# A helical minibinder against a SpoU-type methyltransferase

The target, a SpoU-type tRNA/rRNA methyltransferase domain-containing protein from Burkholderiales: MNFITSKENHLFKRWKKLPKEQVLLEGEHLCQSWLSTYGKPKATLISEHAVGKYARYGHQDGQTFILADRLFNQLSSVPSPQGVMYWVDIPIENTQEVLEENALLLDRIQDPGNLGTILRNAAAAGVRLVYLSSGCANPWSDKVLRSAQGAHFVLKILTQQNLSQVIQHKKIPIFATTLSKTAKNLYTFNIPPSCAWLMGNEGSGIEKTLLDLVDDSIFIPQDSCVESLNVGVASALVLFEQRRQSFYSQK

The starting minibinder: SQIEENYYEAYFQFLDKQAQFIMSVEELKSQIKKLAAAISSSSDDDIESMIKAIKKQKELVKKNLPKLIEAYKEYQIQLPKYLKEQIEKGLIN

In silico complex, binder last:
Amino acid sequence: MNFITSKENHLFKRWKKLPKEQVLLEGEHLCQSWLSTYGKPKATLISEHAVGKYARYGHQDGQTFILADRLFNQLSSVPSPQGVMYWVDIPIENTQEVLEENALLLDRIQDPGNLGTILRNAAAAGVRLVYLSSGCANPWSDKVLRSAQGAHFVLKILTQQNLSQVIQHKKIPIFATTLSKTAKNLYTFNIPPSCAWLMGNEGSGIEKTLLDLVDDSIFIPQDSCVESLNVGVASALVLFEQRRQSFYSQK
Amino acid sequence: SQIEENYYEAYFQFLDKQAQFIMSVEELKSQIKKLAAAISSSSDDDIESMIKAIKKQKELVKKNLPKLIEAYKEYQIQLPKYLKEQIEKGLIN
């Protein structure tokens, strides 16, 4: 059994400074979701106080490490950790997917909280495919993982995407969310049951070259006393209006 | 101290045997689940091979249980000795 009690241990040092292609999934919920979706991790890390409760997430024919509580706490992103983590390779989504199903395209969403919220909204709305441009926050960072609340295990998240190429080869309509005066009102616009939404950077919005490629621009009506909605809120509004309209169109 | 060294050895052995037992039970559950799925799907899978693996895993679980019990008993012997030494040294109450 691999019991790690020294901060000089080479694996402990590795876990403190993982390459971008790897992550520690913290807590029972993320570990169970990973196991159900992808199977065995590279390793299971268990804090010494939690062996009785969480050794069941270890694998007899795999790598399972018991860490001194103080070392586990140094790896943890929360003040009172449960005591279990999975070390995993992030699933690489570097193949192109033709845009032919309900999807989100995210242009330079930089705030991890916004990204996590958008991913959660997509999952809840029944969207399964999300394209991220290279300017987006890392979807597998601890903050995005926590805010997305399991969405990673329902969604196909394509990173480092050239959104222009995705849009140019689309097989379904795509709409941009904007504040443009030429935009159409979300609640009077007839939303096809199969479409995609393009959403942009929190400050600068969607790049003009991308806007020139979409089928329509859509705005969300709002009281003039505020400037604009948070992009996470906007994502929920457009996705759930699409769902609402789809219900009635199937009558 | 020797009391401290004996305690930590017993403690680590207990944690190790506890983890080994728990993981061996989970592997057995997994193998049974796979067998049940193969039967339900009317698969041509090698059912005999799956049954052999389950029997082998069952023997491993049986072997691991007395090891855990032995490690726990040793831990129970060492813990009060360690606590008494810690109290005498003023490190706990």

The site on the target comprised a helical face (Glu48, Val51, Gly52, Ala55, Arg56), strand residues (Phe3, Thr64, Ile66) and loop residues (Met1, Thr5, Gly58, His59, Gln60). The binder laid its first helix across this surface, while Gln57 in its second helix hydrogen-bonded to target Gln60.

None of these binders was made or assayed; all structures and binding effects were computed. Every edit was to the binder, and each mutant was compared with the parent, the best design up to that point.

## Along the first helix

The first mutant, p.Leu15Ala with p.Glu26Met, was predicted to weaken binding sharply. Leu15 had rested against target Phe3, Val51 and Ile66, and Glu26 against target Arg56. No reliable pose emerged, but alanine may have left that greasy patch uncovered, and methionine gave up a charge complementary to arginine.

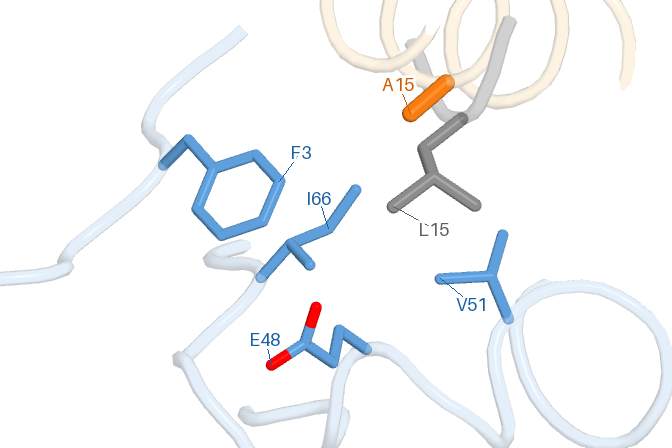
p.Leu15Ala on the parent's pose near target Phe3, Glu48, Val51 and Ile66, with the old side chain gray, the new one orange and target residues blue. These views use one predicted model apiece and draw its polar contacts as dashes; only those that persist from model to model count as bonds in the text.

Next, p.Asp16Ile with p.Met23Ile outperformed the parent in silico. Asp16 had leaned on target Met1, whereas Ile16 only grazed Met1 and Ile66. Ile23 kept methionine's contacts with target Gly58, His59, Gln60 and Thr64. Binder Phe12, Leu15 and Ala19 gained contacts with target Thr5, Glu48 and Met1, respectively. Removing a charge beside nonpolar residues and stiffening side chain 23 may both have helped. This mutant became the parent.

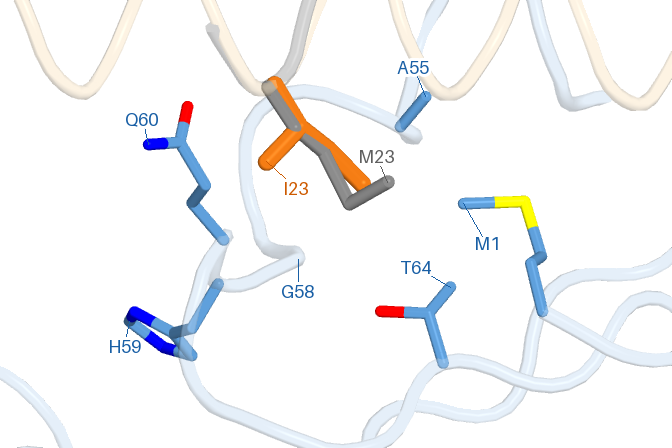
p.Met23Ile among target Gly58, His59, Gln60 and Thr64.

With p.Tyr11Asn and p.Ala19Met, computed binding fell steeply. Asn11 retained tyrosine's hydrogen bond to target Glu48 but not its packing there. Met19 traded target Met1 for Ala55, Thr64 and Ile66, and binder Phe12 lost target Thr5. Perhaps the ring was missed, or the longer methionine shifted the helix.

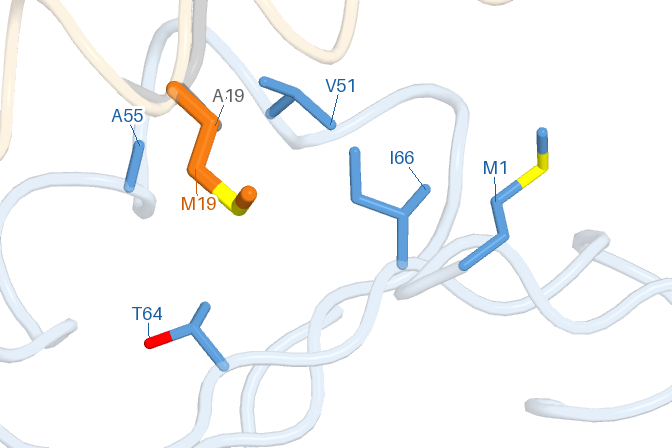
p.Ala19Met near target Met1, Ala55, Thr64 and Ile66.

The pair p.Tyr11Phe and p.Ile22Val badly underperformed in silico and yielded no trustworthy pose. Phenylalanine lacked the hydroxyl for bonding to target Glu48, and valine offered less surface to cover target Gly52, Ala55 and Arg56. Either loss could have been responsible.

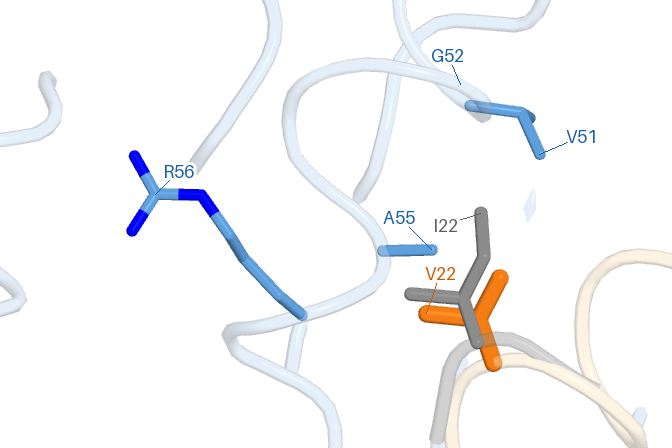
p.Ile22Val on the parent's pose, facing target Val51, Gly52, Ala55 and Arg56.

## Around the target's Gln60 loop

Combining p.Ile23Tyr with p.Leu60Ile was predicted to weaken binding greatly, and placement became uncertain. Binder Leu60, in the second helix, had only brushed target Gln60, while Ile23 had nestled against the loop. An oversized ring there seemed the likelier problem.

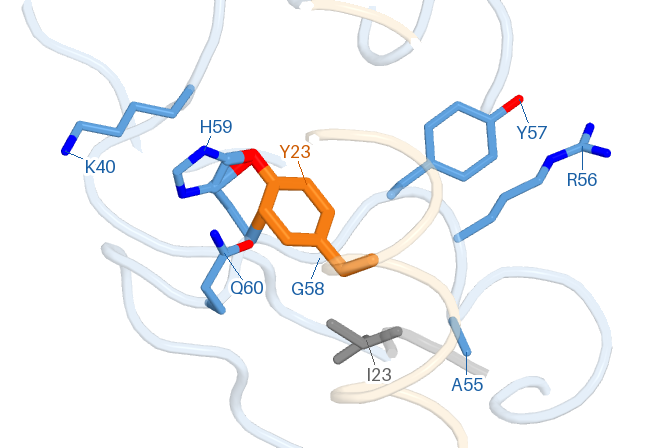
p.Ile23Tyr near target Arg56, Tyr57, Gly58, His59 and Gln60.

For p.Ile23Thr with p.Gln57Asn, computed binding went far down, without a dependable pose. Threonine put a smaller, polar group against the target loop, and asparagine may have been too short to keep the hydrogen bond to target Gln60.

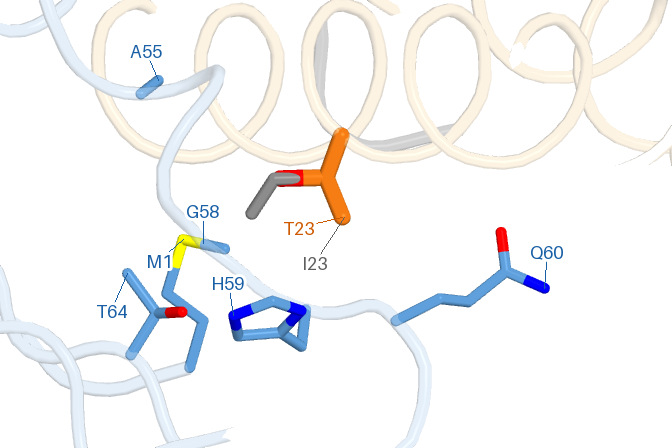
p.Ile23Thr on the parent's pose beside target Gly58, His59, Gln60 and Thr64.

A mutant carrying p.Leu15Ile, p.Ile22Tyr and p.Glu27Lys fared far worse in silico and could not be placed with confidence. It altered the branching against target Phe3, Glu48 and Val51, added bulk over target Gly52, and reversed a charge beside target Gln60. Any of these could have spoiled the fit.

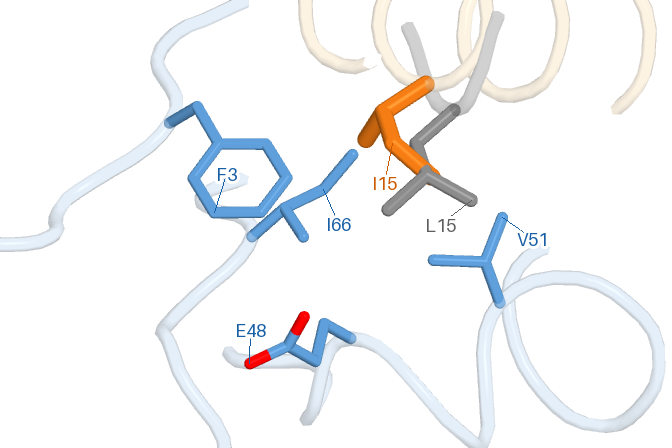
p.Leu15Ile on the parent's pose amid target Phe3, Glu48, Val51 and Ile66.

Together, p.Glu27Gln and p.Leu60Thr left computed binding essentially unchanged. Gln27 lay against target Gln60 as glutamate had, and Thr60 skimmed it as leucine had. Position 27 apparently did not need its negative charge. The parent was retained.

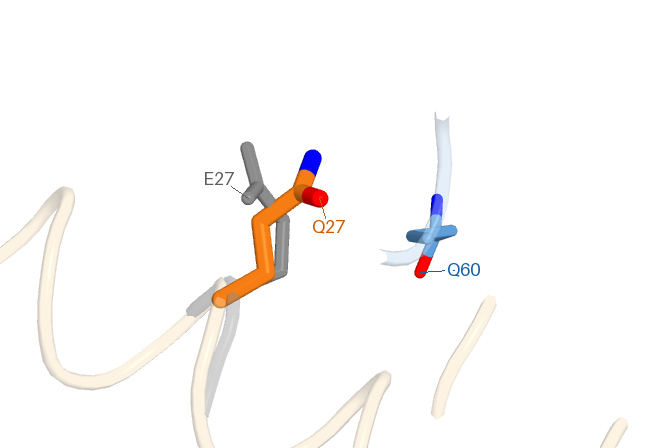
p.Glu27Gln next to target Gln60.

## The Phe3 patch and the target helix

The edits p.Tyr11Trp, p.Ile16Val and p.Gln20Asn were predicted to weaken binding severely. Trp11 hydrogen-bonded to target Glu48 but, like asparagine earlier, lost the packing. Val16 settled onto target Met1 while the shortened Asn20 drew back from it. Keeping the hydrogen bond was evidently insufficient.

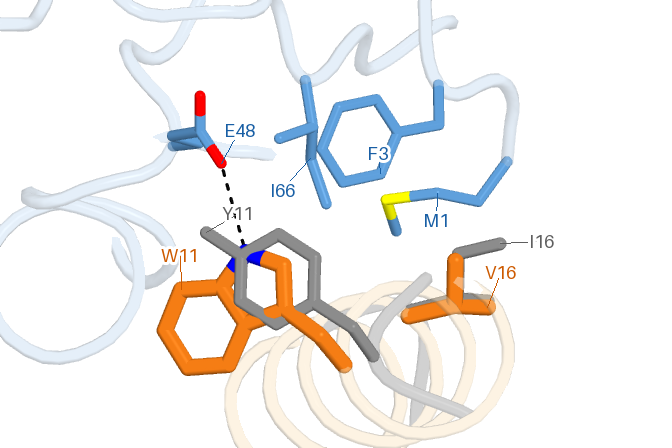
p.Tyr11Trp and p.Ile16Val with target Met1, Phe3, Glu48 and Ile66.

With p.Tyr11Phe, p.Phe12Tyr and p.Leu15Gln, computed binding plunged and no convincing pose remained. The hydroxyl serving target Glu48 was gone, and another was added where Phe12 had met target Phe3 and Thr5. A polar amide at position 15 probably suited target Phe3 and Val51 poorly.

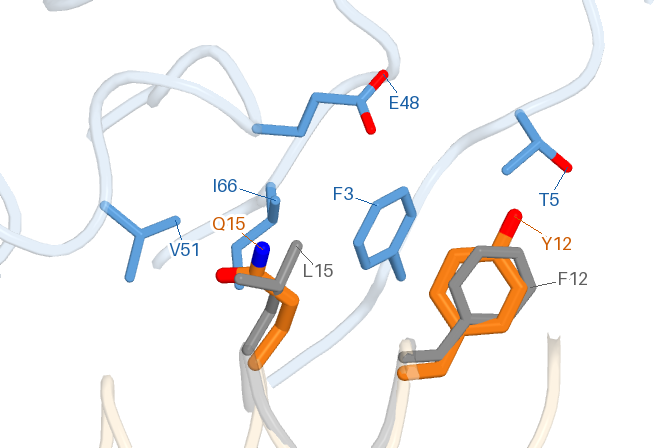
p.Leu15Gln and p.Phe12Tyr on the parent's pose near target Phe3, Thr5, Glu48 and Val51.

Pairing p.Leu15Phe with p.Ala19Lys gave a much weaker predicted binder whose position was unresolved. Both edits enlarged side chains facing nonpolar surface, at target Phe3 and Val51 and at target Met1. Crowding was plausible, as it had been for Met19.

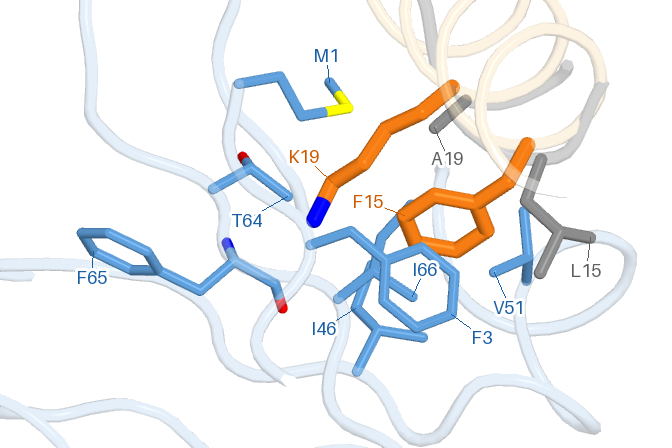
p.Leu15Phe and p.Ala19Lys on the parent's pose near target Met1, Phe3, Val51 and Ile66.

The combination of p.Ile22Met, p.Glu27Lys and p.Leu60Lys underperformed heavily in silico, with no firm pose. Flexible methionine may have matched the surface at target Gly52 and Ala55 less well than isoleucine. Both lysines replaced neighbors of target Gln60, adding positive charge not far from target Arg56.

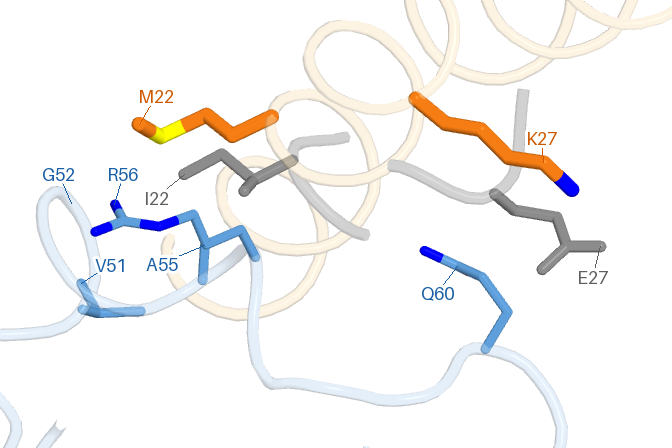
p.Ile22Met and p.Glu27Lys facing target Gly52, Ala55, Arg56 and Gln60.

The edits p.Phe12Arg, p.Gln18Glu and p.Leu65Lys were predicted to strengthen binding. Arg12 held on to target Phe3 but released Thr5, Glu18 stayed on target Val51, and binder Ile16 now packed against target Phe3. Position 65, in the second helix, had no lasting target contact before or after. Arginine can lie against an aromatic ring while keeping its charge solvated, but the contacts did not single out a cause. All three edits entered the new parent.

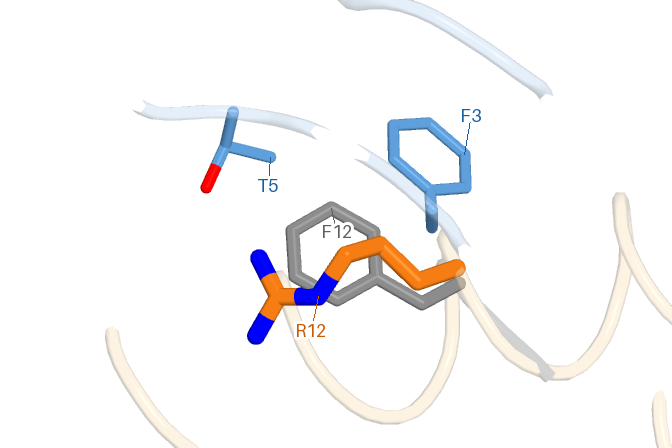
p.Phe12Arg beside target Phe3 and Thr5.

## Across the interface and its margins

Computed binding dropped drastically with p.Tyr11Leu, p.Gln20His and p.Ile23Trp, and the pose was unreliable. Leucine could not hydrogen-bond to target Glu48 through its side chain, and histidine reshaped the contact with target Met1. Tryptophan, like tyrosine, was probably too large for the target's Gln60 loop.

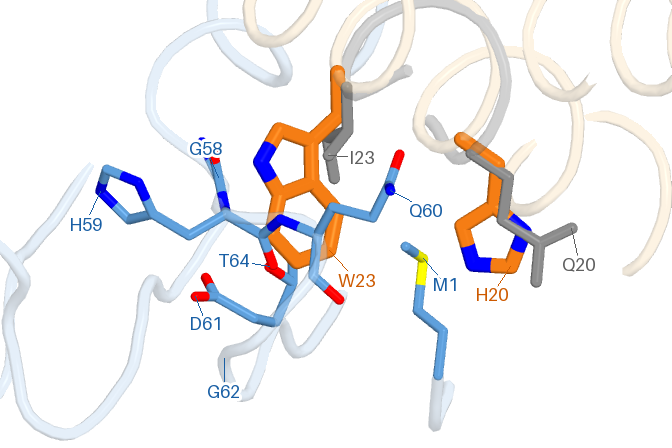
p.Ile23Trp and p.Gln20His on the parent's pose near target Met1, His59, Gln60 and Thr64.

A mutant with p.Leu15Phe, p.Ile16Leu and p.Gln57Glu trailed far behind in silico, lacking a credible pose. It reshaped two side chains that had touched target Phe3. Glutamate also removed the amide donor at position 57, possibly costing the bond to target Gln60.

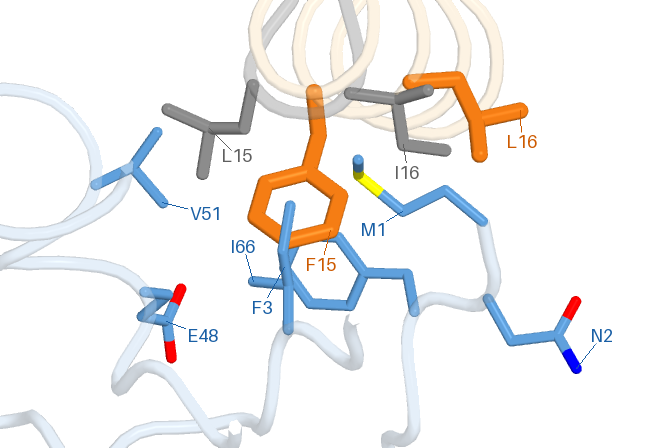
p.Leu15Phe and p.Ile16Leu on the parent's pose around target Met1, Phe3, Val51 and Ile66.

Introducing p.Ser40Lys and p.Tyr72Lys made no appreciable difference to computed binding. Neither position, in the first and second helices respectively, engaged the target steadily before or after, which probably explained the indifference. Neither edit was kept.

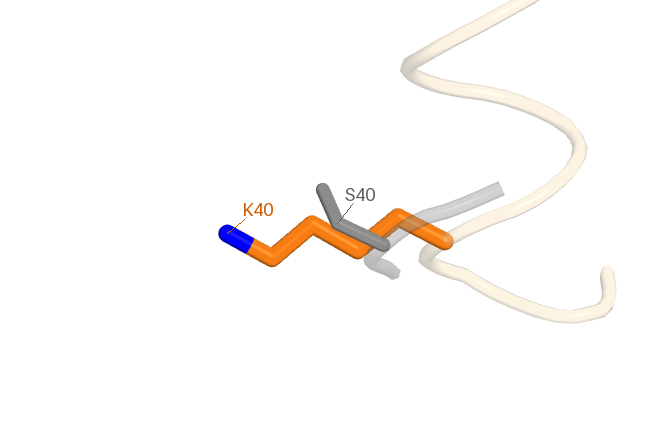
p.Ser40Lys, with no target residue close enough to show.

Shortening three side chains through p.Glu18Asn, p.Glu26Asp and p.Glu27Asp was predicted to weaken binding. Asn18 merely grazed target Val51 and Gly52, Asp27 scarcely reached target Gln60, and binder Leu15 lost target Val51. Asp26 still lay against target Arg56. Reduced reach, and the lower helix preference of these residues, may have loosened the interface.

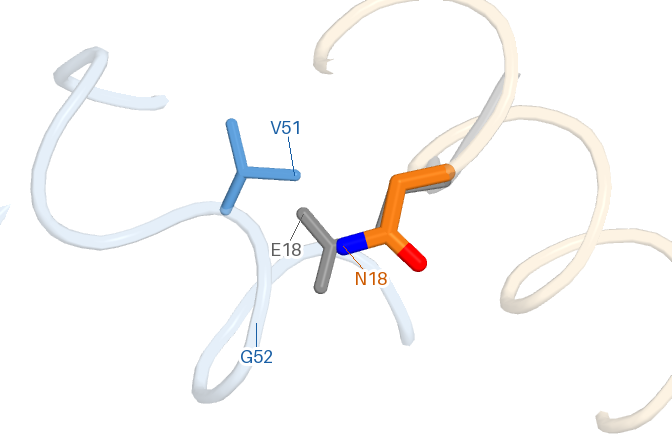
p.Glu18Asn near target Val51 and Gly52.

## What the surface favored

The best design carried p.Phe12Arg, p.Asp16Ile, p.Gln18Glu, p.Met23Ile and p.Leu65Lys. It far outperformed the starting binder in silico, with a confidently modelled interface.

Its sequence: SQIEENYYEAYRQFLIKEAQFIISVEELKSQIKKLAAAISSSSDDDIESMIKAIKKQKELVKKNKPKLIEAYKEYQIQLPKYLKEQIEKGLIN

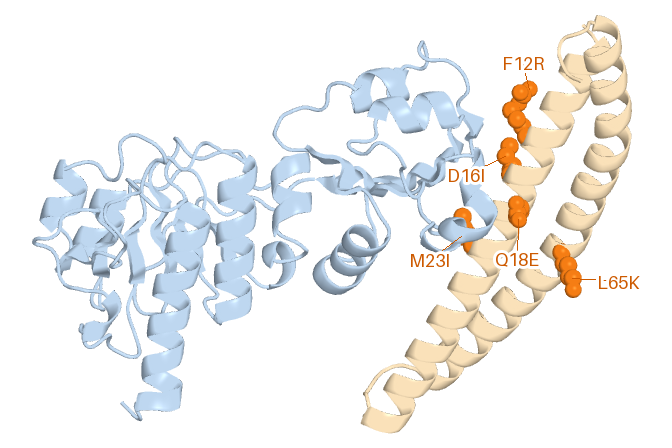
The final complex, with the target pale blue, the binder pale orange and side chains differing from the start as orange spheres.

Because edits always came in groups, the preferences at individual positions remained inferences. The predictions favored a row of closely fitting binder side chains along one helix. Tyr11 both hydrogen-bonded to and packed against target Glu48. Medium aliphatic residues covered the rest: Leu15 on target Phe3 and Val51, Ile16 on Phe3, Ile22 over Gly52, Ala55 and Arg56, and Ile23 against the Gln60 loop and Thr64. A small Ala19 sat by target Met1.

Around that row, the predictions favored polar side chains with enough reach: binder Arg12 at target Phe3, Glu18 at Val51, Gln20 at Met1, Glu26 at Arg56, and glutamate or glutamine at position 27 beside Gln60, to which binder Gln57 hydrogen-bonded.

They argued against replacing binder Tyr11, Leu15, Ile22 or Gln57, even with close relatives, and against enlarging Ala19, placing an aromatic ring or threonine at 23, putting lysine at 27, or shortening the polar rim.